# Side-chain swaps in a minibinder against a tautomerase family protein

The target is a tautomerase family protein from Desulfovibrionaceae.

Target sequence: MPQVRINMIKGRSRAEKLAVSGVVRQAMASALGVPESGTNHRFVEFQREDWILPEGASERFVLIEATLFAGRSSQAKGDFYAAVTAGLTALGVPESDVLIVLIEGPRENWGLRGGQRADLIDMGYRVGV

Starting binder: PSQYLTEEWFRQLARSIRELIEALAEQGLSPEEVRRRALAVYEVHMKIARRRAREAAEEEARA

Here is the predicted structure of the unmutated complex.
């Protein structure tokens, strides 16, 4: 179950944010095999002056940070980046304004469903893609 | 059987495409432009899904 933080400048509507969440959700499903029920997304919105953006970035910059179980191939990760970027560019975010960071760890680094180690329970999907 | 290109997989993709369409309509884009962007996204997911389905079938055939 990946945890996703979607970082952006304030100003997008509710519909836009739902669509951004949907972009990530579907990319997780298509590229990484994460079921829809595994969605855990939160938005972190900044005033423009509170975010020193990379050189060349615009106010439409989006930083996707996801923590997830280790075990996906480089190709699966590439597919994820491509799918997220395609969805965000369809929403009007230039490709140069998309940054995606994956942070992986072993299943025992997650405590969930009543304080259980994730490596000791059935999560309902497989990581190896 | 593969988790890709199932009825459930298409239902989930359709949900994400509807969300995209709603956001684009809110931006005031023409129906033709909305369709074009939605199709582009659909094709990316189809390309990935077809590859995954083919790889799963090939792996099963070798077992």
């Amino acid at each position: 179950m990946p945890q996703v933080r979607i970082n952006m400048i304030k100003g997008r509507s509710r519909a836009e944010k739902l669509a951004v969440s949907g972009v990530v959700r579907q990319a997780m499903a298509s590229a990484l095999g994460v079921p829809e029920s595994g969605t855990n997304h939160r938005f972190v919105e900044f005033q423009r002056e509170d975010w020193i953006l990379p050189e060349g970035a615009s106010e439409r910059f989006v930083l996707i940070e996801a923590t997830l179980f280790a075990g996906r191939s480089s190709q699966a990760k590439g597919d994820f980046y491509a799918a997220v970027t395609a969805g965000l560019t369809a929403l009007g975010v230039p490709e140069s304004d998309v940054l995606i960071v994956l942070i992986e760890g072993p299943r025992e680094n997650w405590g969930l469903r009543g304080g259980q180690r994730a490596d000791l329970i059935d999560m309902g999907y497989r990581v190896g893609v | 059987p593969s988790q890709y290109l199932t009825e459930e997989w298409f239902r989930q993709l359709a949900r994400s495409i509807r969300e995209l369409i709603e956001a684009l309509a809110e931006q005031g884009l023409s129906p033709e432009e909305v369709r074009r962007r939605a199709l582009a996204v659909y094709e990316v997911h189809m390309k990935i899904a077809r590859r995954r389905a083919r790889e799963a079938a090939e792996e099963e055939a070798r077992a």

All structures and outcomes here come from computational prediction rather than laboratory measurement.

## Round 1: L13N+R15N+Q27L+R51I

Following L13N+R15N+Q27L+R51I, predicted binding is greatly reduced relative to the template, the best design so far and at this point the starting binder. Binder R15 and R51, one on each helix, give up salt bridges to target E36 and D79, and L27 cannot keep Q27's hydrogen bond to the backbone of target L91. Binder N13 trades packing on target Q26 for a hydrogen bond. The lost charge pairs are a plausible cause.

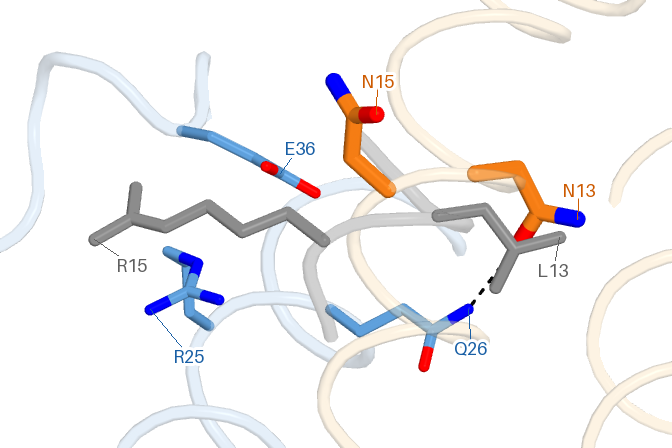
R15N and L13N beside target R25, Q26 and E36, with old side chains gray, new ones orange and target residues blue. Dashes in these pictures mark polar contacts in a single prediction; only those that persist from model to model count as bonds in the text.

## Round 2: R37Q+E55H

R37Q+E55H yields a binder expected to grip the target less firmly than the template. On the binder's second helix, Q37 still rests against target A90 but lacks arginine's hydrogen bond to its backbone, perhaps because glutamine is shorter. Binder position 55 loses only a glancing contact with target Q75.

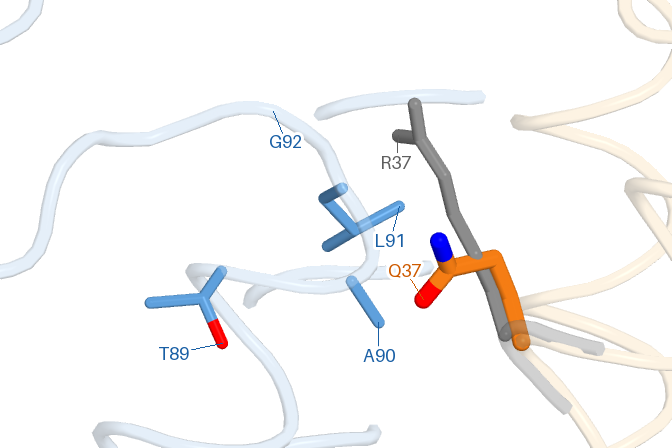
R37Q beside target T89, A90, L91 and G92.

## Round 3: E19D+V41P+V44I+H45T

E19D+V41P+V44I+H45T leaves the design a weaker binder in the prediction. Binder D19 lies against target L18 and A19 instead of pairing with target R25, and binder T45 loses histidine's hydrogen bond to target S30. The new proline gains packing on target A86, G87 and A90, but may strain the binder's second helix.

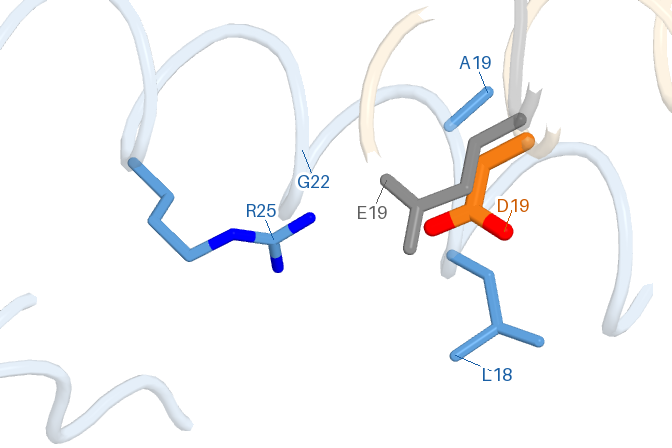
E19D beside target L18, A19, G22 and R25.

## Round 4: R15M+A23Q+V44A+R51K

The R15M+A23Q+V44A+R51K variant, modelled with the target, appears a much weaker binder. Neutral M15 forfeits the salt bridge to target E36, and the small A44 loses most of valine's packing on target A83 and A86. These seem the likelier costs, since binder K51 keeps the bridge to target D79 and binder Q23 gains packing on target A19.

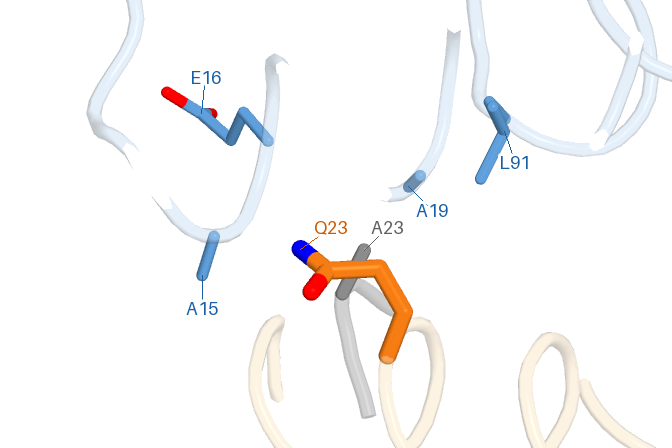
A23Q beside target A15, E16, A19 and L91.

## Round 5: E19N+L20F

Against the template, E19N+L20F is predicted to give a far poorer binder. On the first helix, binder F20 covers target A90 and L91 as leucine does, whereas uncharged N19 cannot form the salt bridge to target R25. The missing charge is the more probable cause, although neither swap is tested alone.

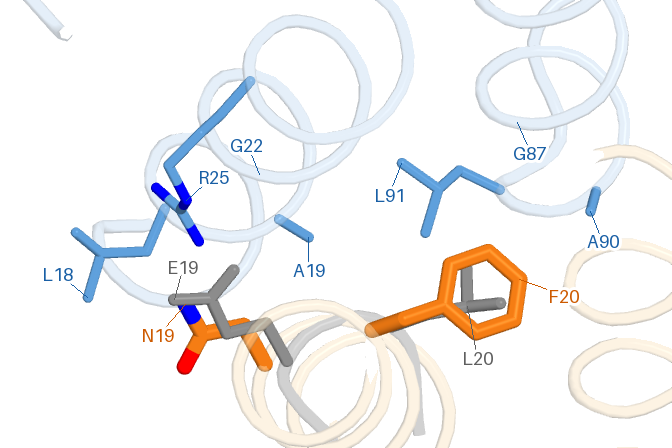
L20F and E19N beside target L18, A19, R25, A90 and L91.

## Round 6: Q12S+A23Y+E26K+E55L

Engineered into the template, Q12S+A23Y+E26K+E55L roughly preserves predicted binding, and is not carried forward. Binder Y23 spreads over target A15, E16, A19 and L91, and binder S12 hydrogen-bonds to target E36. Binder K26 sheds both a hydrogen bond to target S13 and a likely repulsion from target E16. These changes may cancel, or each may matter little.

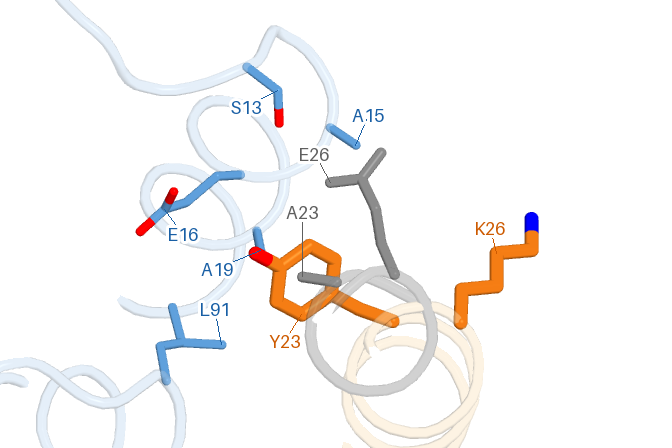
A23Y and E26K beside target S13, A15, E16, A19 and L91.

## Round 7: E19D+L24I+V44A+I48Q

Following E19D+L24I+V44A+I48Q, computed binding is sharply reduced. The binder adopts a different pose, in which its D19, A44 and Q48 make no lasting contact. In the template, binder V44 and I48 cover target A83, A86, S30 and D79, so shrinking one and making the other polar may unseat the second helix.

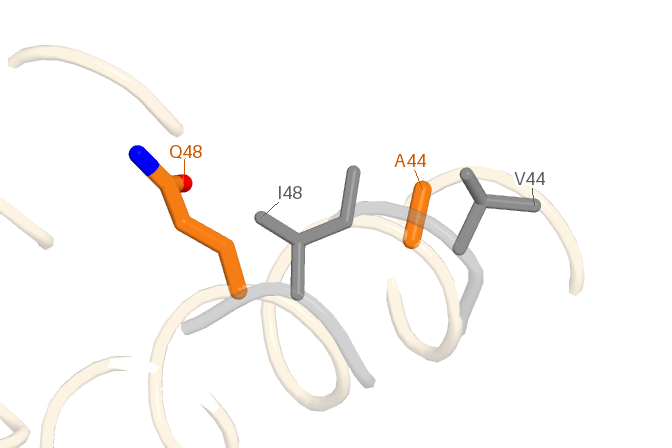
I48Q and V44A, with the template binder laid onto the variant's pose.

## Round 8: Q3E+Y4L+A23S+I48A

Q3E+Y4L+A23S+I48A yields a binder predicted to hold the target far less firmly. Its placement is too uncertain for contacts to explain the result. The swaps remove binder Y4, which hydrogen-bonds to the backbone of target S30 in the template, and the bulk of binder I48 beside that same serine.

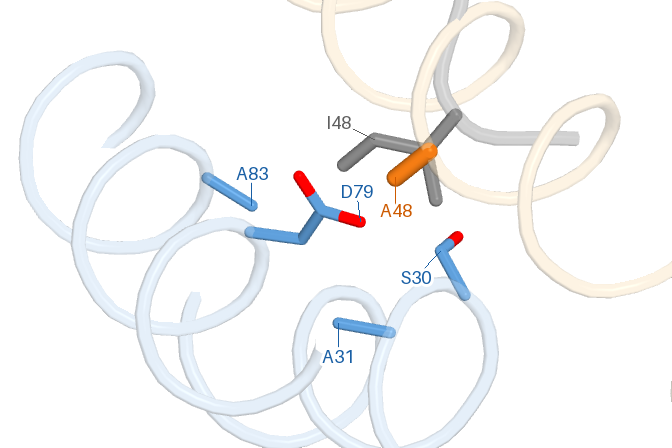
I48A with target S30, A31, D79 and A83.

## Round 9: Y4I+E19D+E26T+R37M

Y4I+E19D+E26T+R37M leaves a much weaker binder, as modelled. Here binder D19 does keep the salt bridge to target R25, so aspartate can reach it. The other swaps remove hydrogen bonds to target S13 and to the backbones of target S30 and A90, and their combined loss may account for the decline.

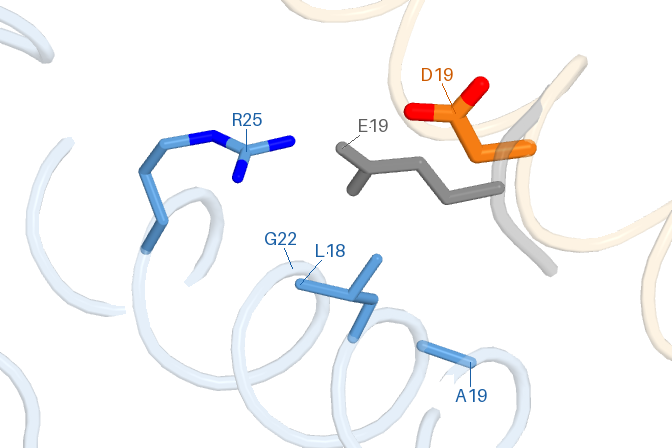
E19D with target L18, A19, G22 and R25.

## Round 10: Q3D+Q12Y+E19R+R52Y

Modelled in complex with the target, the Q3D+Q12Y+E19R+R52Y variant seems to bind far more weakly. Reversing the charge at binder position 19 ends the pairing with target R25. Binder Y52 offers target D79 a hydrogen bond in place of a salt bridge, and no longer bonds to the backbone of target A31. Each helix thus loses a charge pair, which probably contributes.

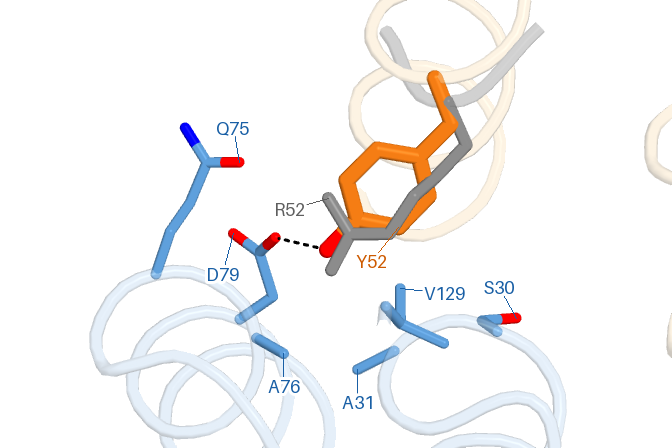
R52Y beside target S30, A31, Q75, A76, D79 and V129.

## Round 11: L24N+E26Q+H45Y+E55D

Against the template, L24N+E26Q+H45Y+E55D is predicted to leave binding about unchanged, so the template stays. Binder Y45 loses histidine's hydrogen bond to target S30 but lies against target Q26 and A83. Binder N24 exchanges packing on target L91 for a hydrogen bond to the backbone of target A90, while the glutamine at binder position 26 still bonds to target S13. New contacts may offset the lost ones.

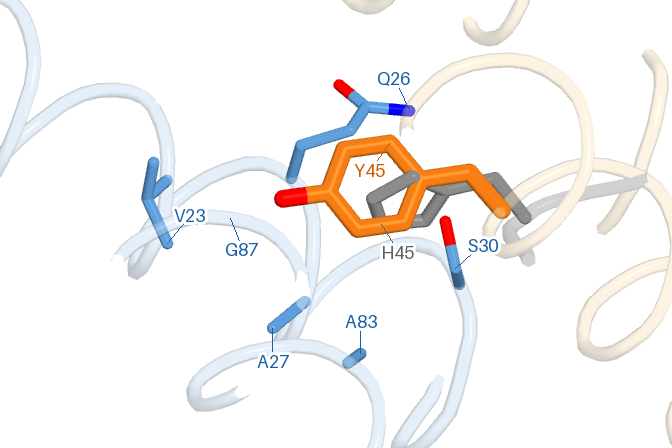
H45Y beside target V23, Q26, A27, S30, A83 and G87.

## Round 12: R11P+E26K+R51Q+R52W

Built into the template, R11P+E26K+R51Q+R52W greatly loosens predicted binding. The pose shifts and none of the new residues holds a stable contact. Binder R11's salt bridge to target E36 disappears, as do those from binder R51 and R52 to target D79. Proline may also disturb the first helix.

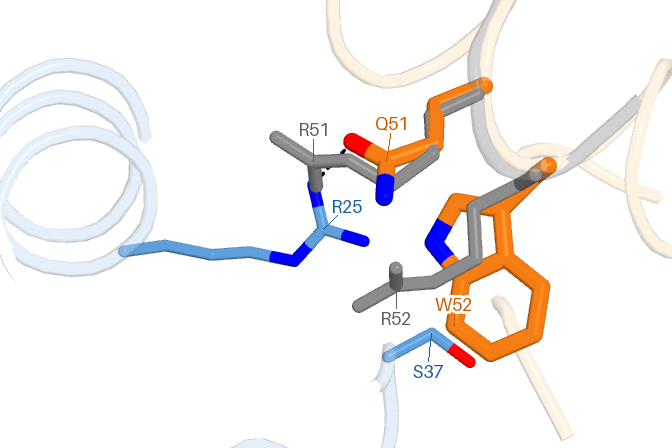
R52W and R51Q with target R25 and S37, the template binder laid onto the variant's pose.

## Round 13: Q12R+E26N

Following Q12R+E26N, modelled binding is essentially unaltered, and the swaps are not kept. Binder R12 rests against target E36, as glutamine does, without forming a salt bridge: opposite charges do not always pair. Binder N26 loses contact with target S13, suggesting again that this hydrogen bond is dispensable.

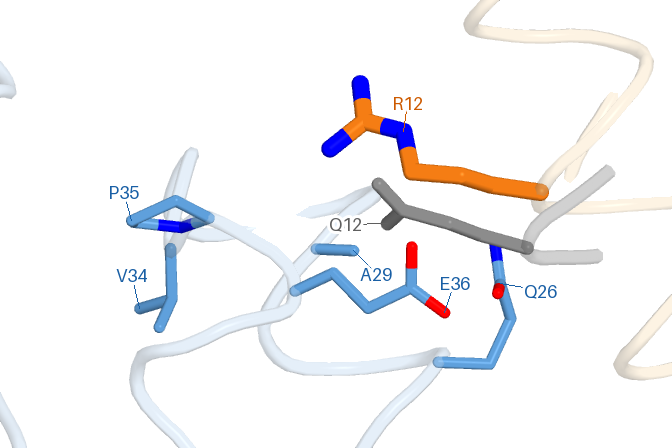
Q12R beside target Q26, A29, V34, P35 and E36.

## Round 14: Q3Y+Y4V+S16F+V44L

Q3Y+Y4V+S16F+V44L yields a binder expected to grip the target more firmly, and it becomes the template. Where binder S16 meets only target Q26, F16 also covers target G22 and V23. Glycine's lack of a side chain plausibly leaves room for the ring against the target helix.

In the binder's opening loop, Y3 settles on target A29, G33, V34 and P35, and V4 keeps packing on target S30 without tyrosine's hydrogen bond. Binder W9 and Q12 gain hydrogen bonds to target S30 and Q26, whereas binder L44 only grazes the target. The added aromatic packing is a likely source of the gain, but no swap is isolated.

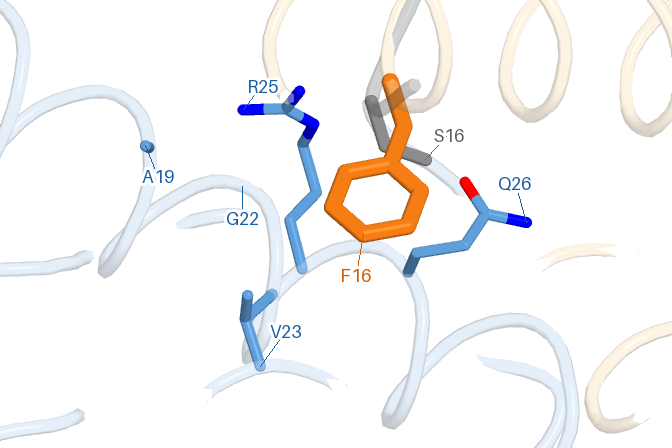
S16F beside target A19, G22, V23, R25 and Q26.

## Round 15: L24A+E59N

L24A+E59N leaves a binder predicted to be about as good as the new template, which is retained. Binder A24 loses most of leucine's contact with target L91, but nearby binder residues may compensate: L20 gains packing on target A90, and Q27 and R37 move their hydrogen bonds to target E16 and the backbone of target T89. Binder position 59 has no persistent contact before or after.

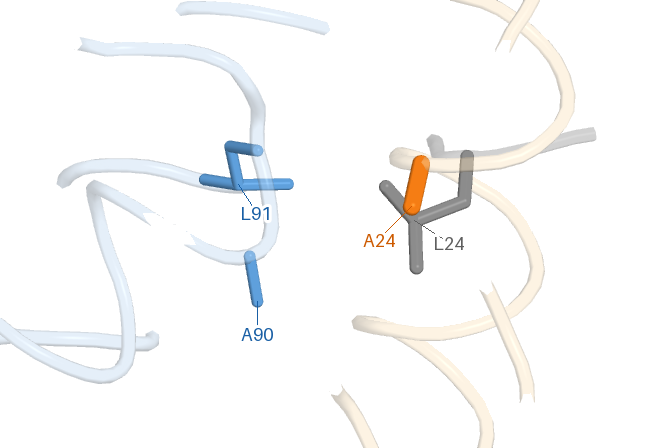
L24A beside target A90 and L91.

## Round 16: A56E+A63Q

The modelled A56E+A63Q variant appears a stronger binder and becomes the template. Late in the second helix, binder E56 reaches R126 and V129 in the target's C-terminal tail, which alanine does not engage. Despite the opposite charges, the contact with target R126 is packing rather than a salt bridge. Binder R52 leaves target A76 and D79 and gains contact with target L32 and G33. Since binder Q63 stays clear of the target, A56E is the likelier contributor, though it is not tested alone.

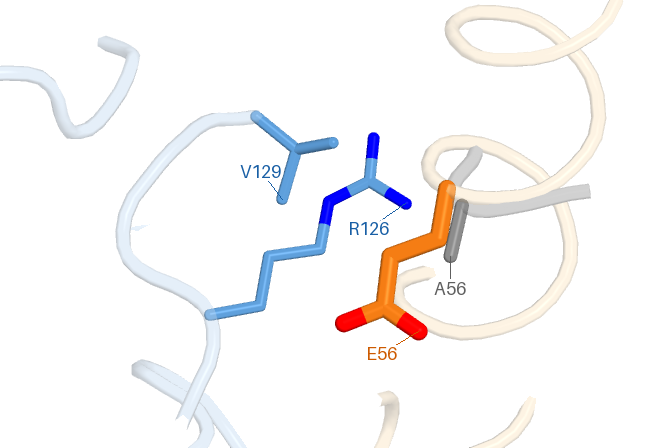
A56E beside target R126 and V129.

## Round 17: R15E+F16H+R52L+E56Q

Against this template, R15E+F16H+R52L+E56Q is predicted to give a poorer binder. Binder E15 puts a like charge beside target E36, and binder L52 cannot supply arginine's hydrogen bonds to the backbones of target A31, V127 and G128. These seem the main costs, because binder H16 keeps phenylalanine's packing partners and binder Q56 still contacts target R126.

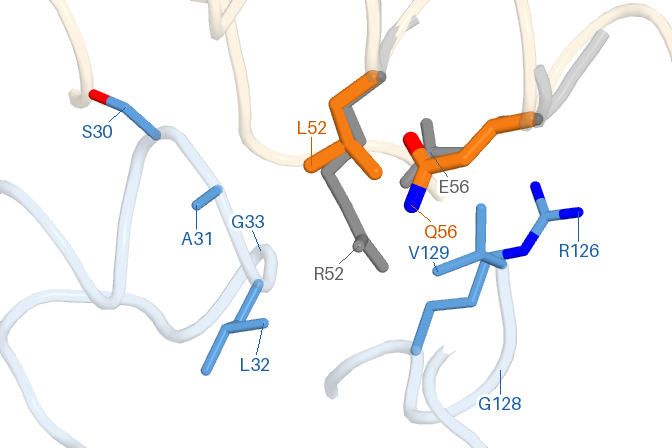
R52L and E56Q beside target A31, L32, G33, R126, G128 and V129.

## The resulting design

The best design by prediction is the round 16 template, which carries Q3Y+Y4V+S16F+V44L+A56E+A63Q.

Final sequence: PSYVLTEEWFRQLARFIRELIEALAEQGLSPEEVRRRALAVYELHMKIARRRAREEAEEEARQ

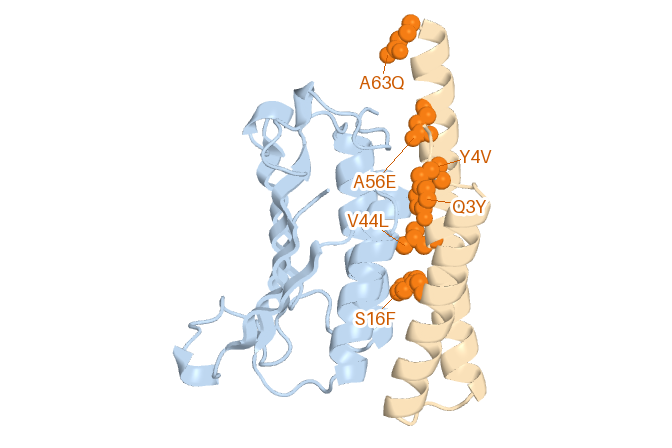
The whole final complex, with the target pale blue, the binder pale orange and side chains that differ from the start as orange spheres.

## What the target wants from a binder

Every round combines swaps, so preferences at single positions are inferences. The predictions favor charges that complement the target: arginine at binder positions 15 and 51, facing target E36 and D79, and glutamate at 19, facing target R25, which aspartate reaches only sometimes. They also favor arginine at binder positions 37 and 52, where it donates hydrogen bonds to the target backbone.

For packing, the predictions favor aromatic rings at binder position 16, over target G22, V23 and Q26, and at position 3, over target A29, V34 and P35. Binder W9, H45 and I48 gather around target S30, with tyrosine apparently tolerated at 45. A long side chain such as glutamate at binder position 56 extends the interface to the target's tail. Binder positions 12, 24, 26 and 55 appear more permissive.

The predictions disfavor removing or reversing the paired charges, replacing binder R37 or R52, shrinking binder position 44 to alanine, making position 48 small or polar, and placing proline within either helix.